# Minibinder design against a Paenibacillus hemerythrin-like protein

The target was a hemerythrin-like domain-containing protein from Paenibacillus. Its site was mostly helical, with one stretch running from Y93 to N114, including a short loop, and another from Q143 to D169. All structures and outcomes here were computed, and no affinity was measured.

Target sequence: MSTITVERLPYAAMDPGSQLSDALYYLKQQHEFLEADLLELQMLARGIGATGSRDSLKTDLHQLKVRAERFLKFFQQYQQDEQETLFPIVDLYTGDKMGPTAVMKQEYNMAVHNLRLFFQALKEDSQTLDPLCAKRSVSHVLQSCFILLEHMRKEKEWVFPLAEQMLTDIEQFYS

The starting binder had 79 residues and met the target mainly through its second helix: EEDEKDIKKYKKELEKILKEIDKLRQELEENADDPELQMELYKRLDPLWDEWFKAYMKFIDVVRKARRKRRRRRRRRRR

The predicted pose of the binder on its target:
Amino acid sequence: MSTITVERLPYAAMDPGSQLSDALYYLKQQHEFLEADLLELQMLARGIGATGSRDSLKTDLHQLKVRAERFLKFFQQYQQDEQETLFPIVDLYTGDKMGPTAVMKQEYNMAVHNLRLFFQALKEDSQTLDPLCAKRSVSHVLQSCFILLEHMRKEKEWVFPLAEQMLTDIEQFYS
Amino acid sequence: EEDEKDIKKYKKELEKILKEIDKLRQELEENADDPELQMELYKRLDPLWDEWFKAYMKFIDVVRKARRKRRRRRRRRRR
Repeated sequence: MSTITVERLPYAAMDPGSQLSDALYYLKQQHEFLEADLLELQMLARGIGATGSRDSLKTDLHQLKVRAERFLKFFQQYQQDEQETLFPIVDLYTGDKMGPTAVMKQEYNMAVHNLRLFFQALKEDSQTLDPLCAKRSVSHVLQSCFILLEHMRKEKEWVFPLAEQMLTDIEQFYS
Repeated sequence: EEDEKDIKKYKKELEKILKEIDKLRQELEENADDPELQMELYKRLDPLWDEWFKAYMKFIDVVRKARRKRRRRRRRRRR
């Protein structure tokens, strides 16, 4: 920092430490709820086909669809909140071209793509309900869950602690 | 001096890892319509990000130490 000529960022109504602290508190709370919801979605997907009944399979796939749609809505809001609050500040600290936030966006896009493949497969196969096609449809949900669980692990292990380090640095600079 | 040399060393390491990451990201984009290949590439990409974060935390520790040394030198010279 002392060897870098960086203009001071505008601090309009609130200092950056308070903004980052508020965003981290909110995001960590949402992270806990979403991780639990995601694990439940994964468990539901893994259980499909256990009974062997065609009527049970149709009901289970519909339940999975409803749960996946609900999860996606909440996760999309979470991702938007990160992009609007946390990520701009992290990018300034890390020198944006190195891009931990680009990783998070890419994981999000891959996970959403897999869920859309699931929704499309259910729409196309609603009449036939072939067990092999059902297994492929469910695999899209499982792949999305894997990506998002890794996404949330990296937030917990790396991104949130990095942001906490930024809070410490900001407090020492402005104290 | 030694801090600046360490900073350059870790910065080069970060850039090397990021180049490998960018290559895999390009392959992911080129194969967007192949979900099985996407997952295979992602499984290779994911641990590279763990390596990048680990290296970044070492880098920032060196930068923070250098900043503390410069602050102490400035305070001594002003007094």

Below, residues numbered up to 79 are the binder's, and those from 90 upward are the target's.

## 1. L14I, L18V, Y42L and R67N

Binder Y42 hydrogen-bonded to target E107 and K154 and lay against M110, F146 and I147. L18 touched M98, while L14 and R67 had no lasting contacts.

Relative to the start, these replacements seemed in the model to strongly disfavor complex formation. The binder shifted, and L42 reached Q143, F146 and I147 but lost M110. Leucine cannot make tyrosine's hydrogen bonds, a likely cost.

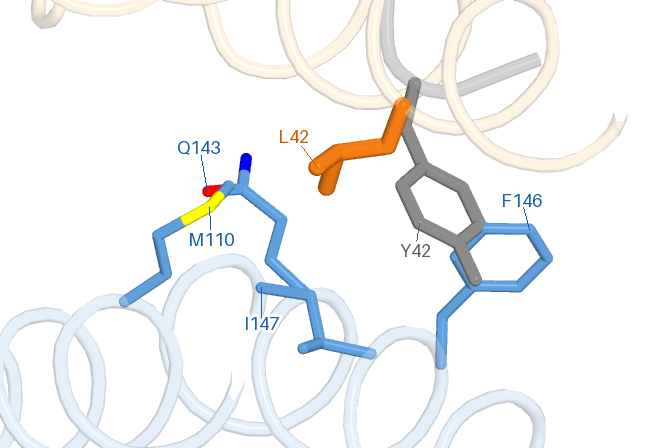
Y42L near target M110, Q143, F146 and I147, with the old binder overlaid on the new pose (old side chain gray, new orange, target blue). Here and below, any dashes link polar atoms that lie close in one sampled model; the discussion ignores those that don't recur across predictions.

## 2. L18T, P35Q, D46S and F53L

Binder D46 formed salt bridges with target R153 and K154 but sat close to the acidic E107 and E150. F53 rested on P100, K154, W158 and V159, L18 on M98, and P35 on L117.

The set was predicted to be binding-neutral and was not kept. S46 hydrogen-bonded to E150 and K154, and Q35 to N114 and Q143. L53 retained only P100 and W158, and T18 left M98, so gains and losses may have cancelled.

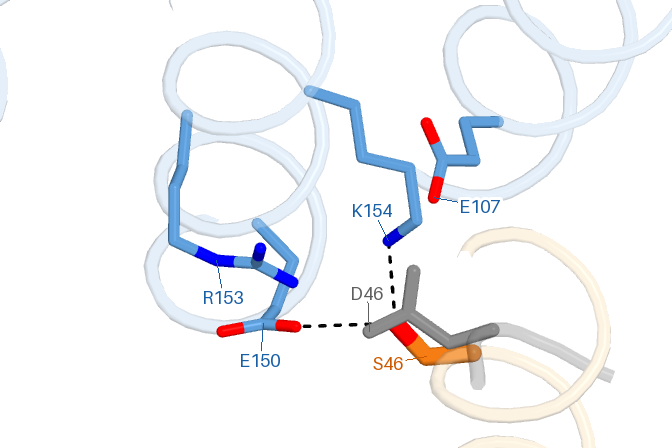
D46S with target E107, E150, R153 and K154.

## 3. L14V, L45F and D50E

Binder D50, near target E157, formed a salt bridge with R153 and a hydrogen bond with W158. L45 grazed Q106, and L14 had no steady partner.

This variant was expected to bind much more weakly than the start. It could not be placed reliably on the target, so crowding by the larger F45 or E50 is only a guess.

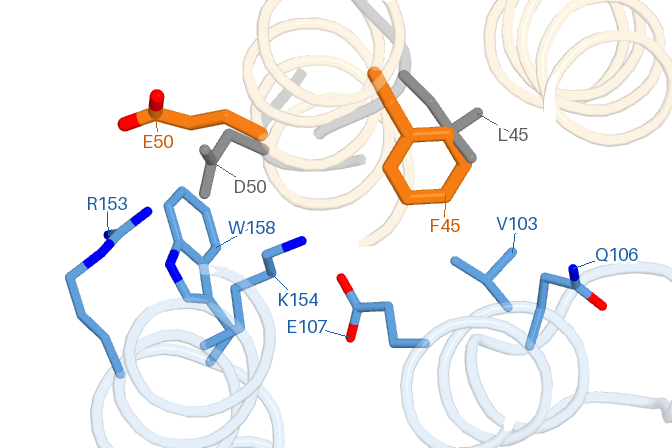
D50E and L45F with target V103, Q106, R153 and W158.

## 4. A32G, D46E, F53V and R74Y

Binder D46 lay among the charges around target E150, and F53 covered the patch from P100 to W158. A32 brushed H113, and R74 had no stable contact.

The predicted effect on affinity was severely detrimental, again without a trustworthy pose. Glutamate retained a negative charge near the target's acids, and valine has much less surface than phenylalanine. Either could have contributed.

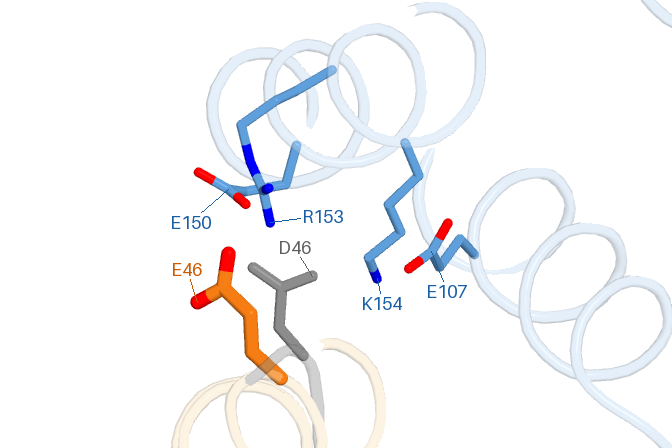
D46E with target E107, E150, R153 and K154.

## 5. R25N, F53W, Y56F and R67W

Binder R25 leaned on target Q106, F53 on the P100 patch, and Y56 on T94 and L162. R67 had no steady partner.

Compared with the start, modelled complex formation seemed unaffected, and the start was retained. W53 covered P100, W158, V159 and L162, while F56 kept tyrosine's partners and added Y93. N25 hydrogen-bonded to Q106, and W67 reached F173. Both aromatic swaps appeared tolerable, probably because they preserved broad nonpolar contact.

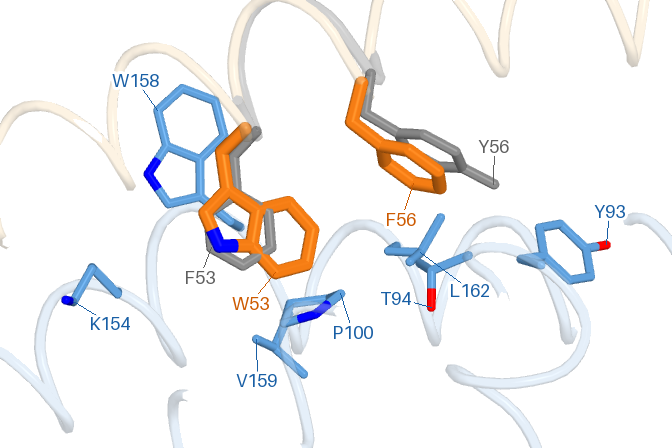
F53W and Y56F with target Y93, T94, P100, W158, V159 and L162.

## 6. L28F, D46L, I60A and R64L

Binder L28 touched target M110, D46 paired with R153 and K154, and I60 met Y93. R64 lay along Q165 and formed a salt bridge with D169.

Together these were a large predicted loss for binding. The pose moved, and D50 lost its bond to W158. F28 stayed on M110, but A60 made only glancing contact. L46 met F146 and E150, and L64 met Q165 and M166. Putting leucines beside charged groups, at the expense of salt bridges, was probably costly.

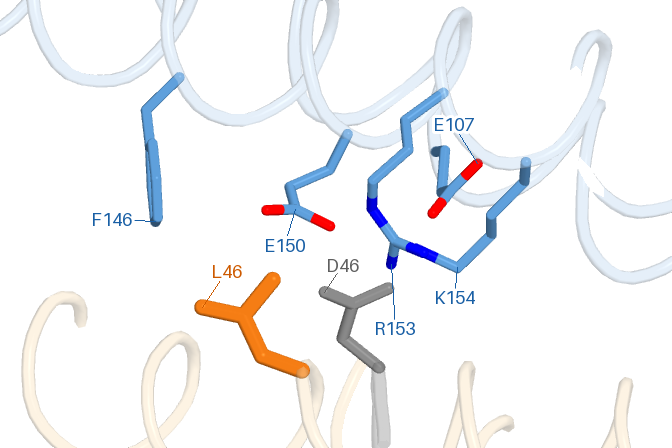
D46L with target E107, F146, E150, R153 and K154.

## 7. L18T, A32W and D46S

Binder L18 rested on target M98, and A32, in the loop, skimmed H113. D46 faced both the basic R153 and K154 and the acidic E107 and E150.

This variant was predicted to bind more strongly than the start, and all three replacements were carried forward. S46 hydrogen-bonded to E150 and K154, plausibly relieving repulsion while still offering a polar partner. T18 stayed on M98, and W32 only brushed H113. Elsewhere, Q38 gained M110 and W49 gained K154. Design 2 also had L18T and D46S without improving, so the accompanying changes apparently mattered.

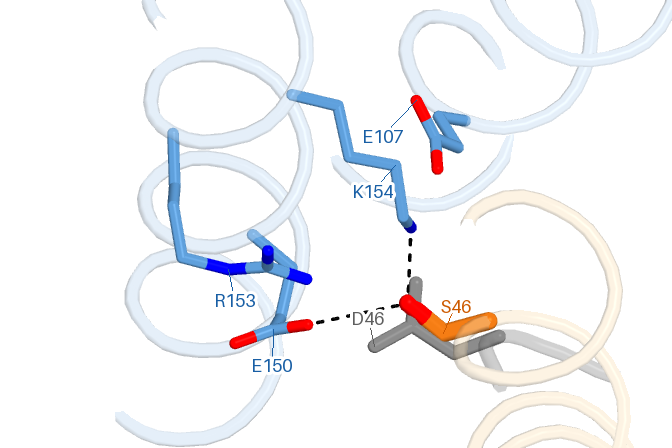
D46S among target E107, E150, R153 and K154.

## 8. Y42I, K54E, Y56K and R67E

Binder Y42 still hydrogen-bonded to target E107 and K154. Y56 bonded to the backbone of Y93 and touched T94 and L162. K54 lay on W158, and R67 had no lasting contact.

The expected effect on affinity, against design 7, was detrimental. I42 kept only F146 and I147, and E54 hardly reached W158. K56 bonded to the T94 backbone and paired with D96 but lost L162. The new salt bridge apparently could not offset the loss of two aromatic rings.

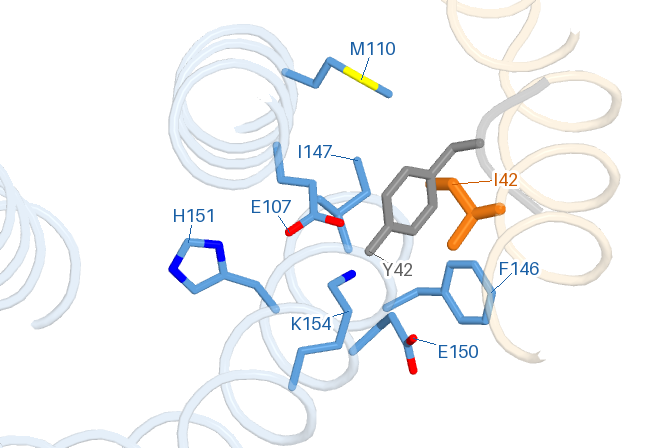
Y42I with target E107, M110, F146, I147 and K154.

## 9. Y42F, S46V and W49Y

Binder Y42 and S46 both hydrogen-bonded to target K154, and to E107 and E150 respectively. W49 touched P100, V103 and K154.

Relative to the best design so far, these replacements seemed to disfavor the modelled complex. F42 kept all of tyrosine's packing, V46 rested on E150, and Y49 lost P100. The hydrogen bonds at 42 and 46 vanished, suggesting that this charged area needed hydroxyls as well as a good fit.

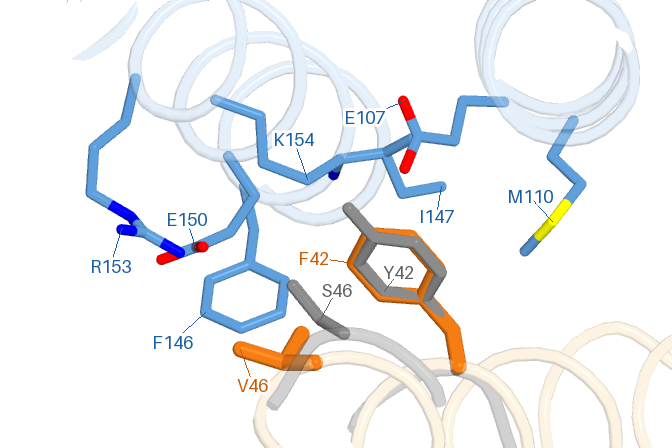
Y42F and S46V with target E107, M110, F146, E150 and K154.

## 10. L28V, Y56W, R64Q and R68Y

Binder L28 sat on target M110, Y56 bonded to the Y93 backbone, and R64 paired with D169. R68 had no steady contact.

The combination was a major computed loss for binding. V28 kept M110, and W56 spread over V90, T94, P100 and L162 without the backbone bond. Q64 offered D169 only a neutral hydrogen bond. The added packing may not have repaid the weakened polar contacts.

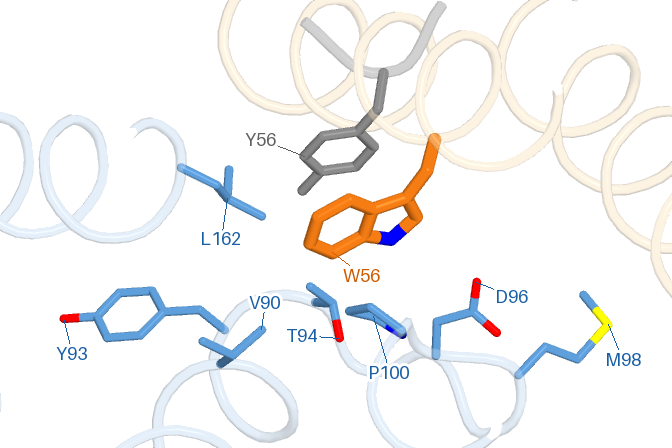
Y56W with target V90, Y93, T94, P100 and L162.

## 11. L14E, L28R, Q38M and F53I

Binder L28 and Q38 both touched target M110, and F53 covered P100, W158 and V159. L14 had no steady partner.

This variant was expected to bind far more weakly than the best design so far. The binder shifted, I53 held only W158, and M38 left M110. R28 put a charged side chain against that methionine. Thinner nonpolar contact at both patches was a plausible cause.

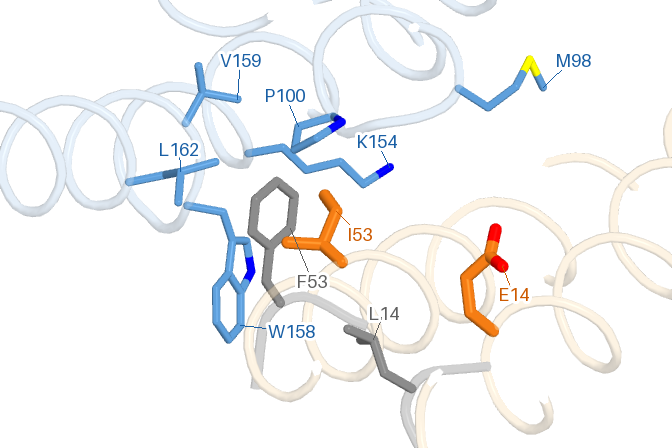
F53I and L14E with target M98, P100, W158 and V159.

## 12. T18N, L28K, Y56S and R64K

Binder T18 touched target M98, L28 touched M110, Y56 lay on T94 and L162, and R64 paired with D169.

The computed effect on affinity was strongly detrimental. No dependable pose emerged, so contacts could not explain it, although losing leucine and tyrosine removed considerable nonpolar surface.

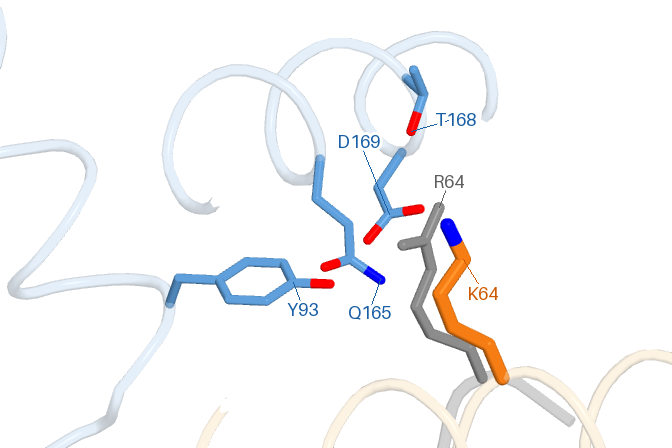
R64K with target Y93, Q165, T168 and D169.

## 13. S46T, F53H, Y56W and R71F

Binder S46 bonded to target E150 and K154, and Y56 to the Y93 backbone. F53 covered P100, W158 and V159, while R71 grazed Q172.

Against the best design so far, these replacements seemed to strongly disfavor the predicted complex. T46 lost serine's bonds, perhaps because its methyl group did not fit. The more polar H53 kept only W158. W56 lay on Y93, T94 and L162 without the backbone bond, and F71 just brushed F173.

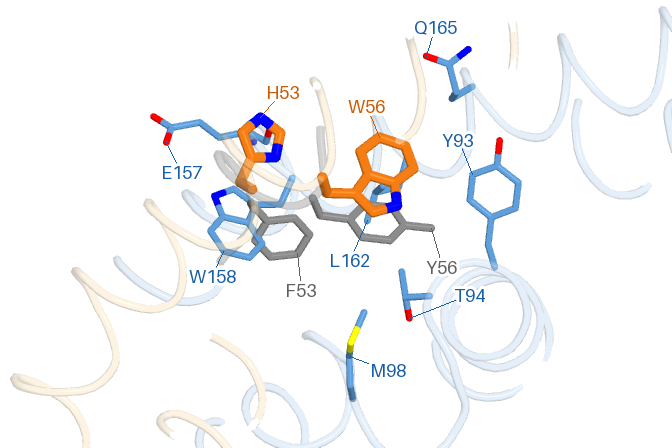
Y56W and F53H with target Y93, T94, W158 and L162.

## 14. I21M, W49A, M57F and I60L

Binder W49 lay on target P100, V103 and K154, and M57 on W158. I60 skimmed Q165, and I21 had no lasting contact.

The set was a predicted gain for binding over design 7, and all four replacements were kept. A49 touched only K154, while M21 reached G99, P100 and V103, probably using room that tryptophan had vacated. F57 extended across W158, P161 and L162, and L60 grazed Y93 and L162. The first helix gained hydrogen bonds from T18 to D96 and from the R25 backbone to Q106, although Y42 lost its bond to K154. No replacement could be credited alone.

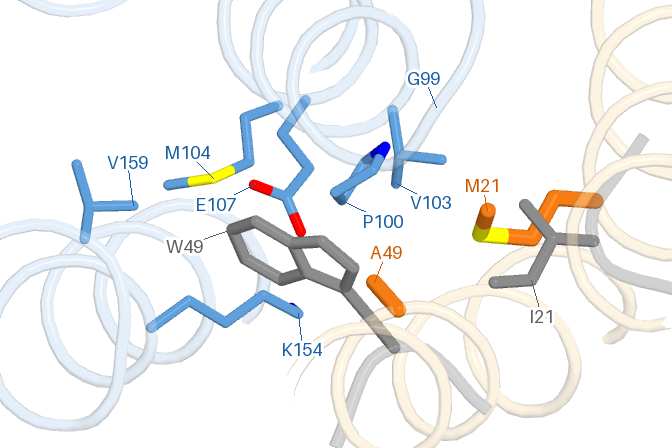
W49A and I21M with target G99, P100, V103 and K154.

## 15. E29N, P35L and R68E

Binder E29 and P35 lightly touched target Q106 and Q143 respectively, and R68 had no steady partner.

The variant was predicted to bind on par with design 14 and was not kept. N29 hydrogen-bonded to Q106, L35 met L117, and Q38 gained a bond to N114. These contacts at the edge of the site apparently added little.

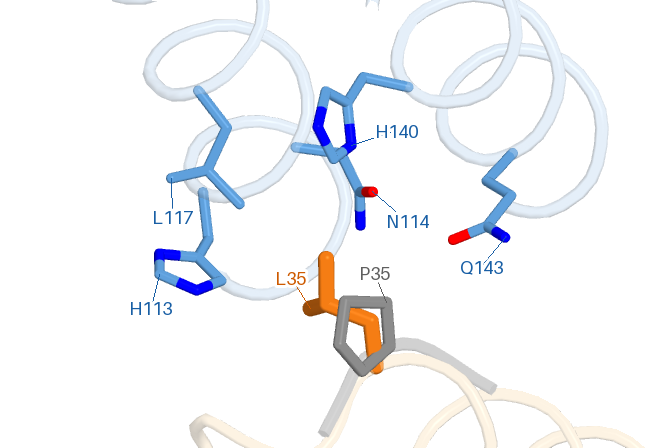
P35L with target H113, N114, L117 and Q143.

## The resulting binder

Design 14 was the best overall, with a confidently modelled interface and far better predicted binding than the start. It carried L18T, I21M, A32W, D46S, W49A, M57F and I60L.

Final sequence: EEDEKDIKKYKKELEKITKEMDKLRQELEENWDDPELQMELYKRLSPLADEWFKAYFKFLDVVRKARRKRRRRRRRRRR

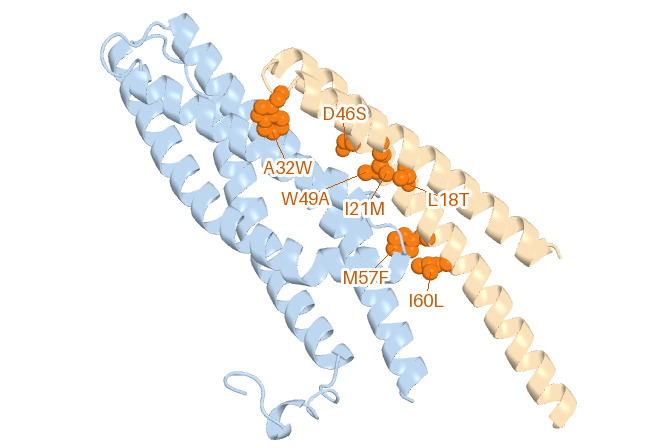
The final complex, with the target pale blue, the binder pale orange and the changed side chains as orange spheres.

## What the target wants

Because replacements came in groups, these preferences are inferences. At the target's charged center, the predictions favored binder Y42, bonding to E107 while covering M110, F146 and I147, and a small, neutral S46 bonding to E150 and K154. Binder D50 supplied an acid for R153.

On the nonpolar patches, they favored aromatic residues at binder 53 and 57 against target W158, and Y56 against T94 and L162. Tryptophan or leucine at 53 and phenylalanine at 56 appeared tolerable. A small residue at 49, paired with M21, let the first helix cover P100 and V103. L28 and W32 flanked target M110 in the final model, and R64 paired with D169.

The predictions argued against losing the hydroxyl at binder 42, or using acidic, branched or bulky residues at 46. Valine, isoleucine or histidine at 53 and tryptophan, lysine or serine at 56 also appeared only in poorer designs, as did every replacement of L28 or R64.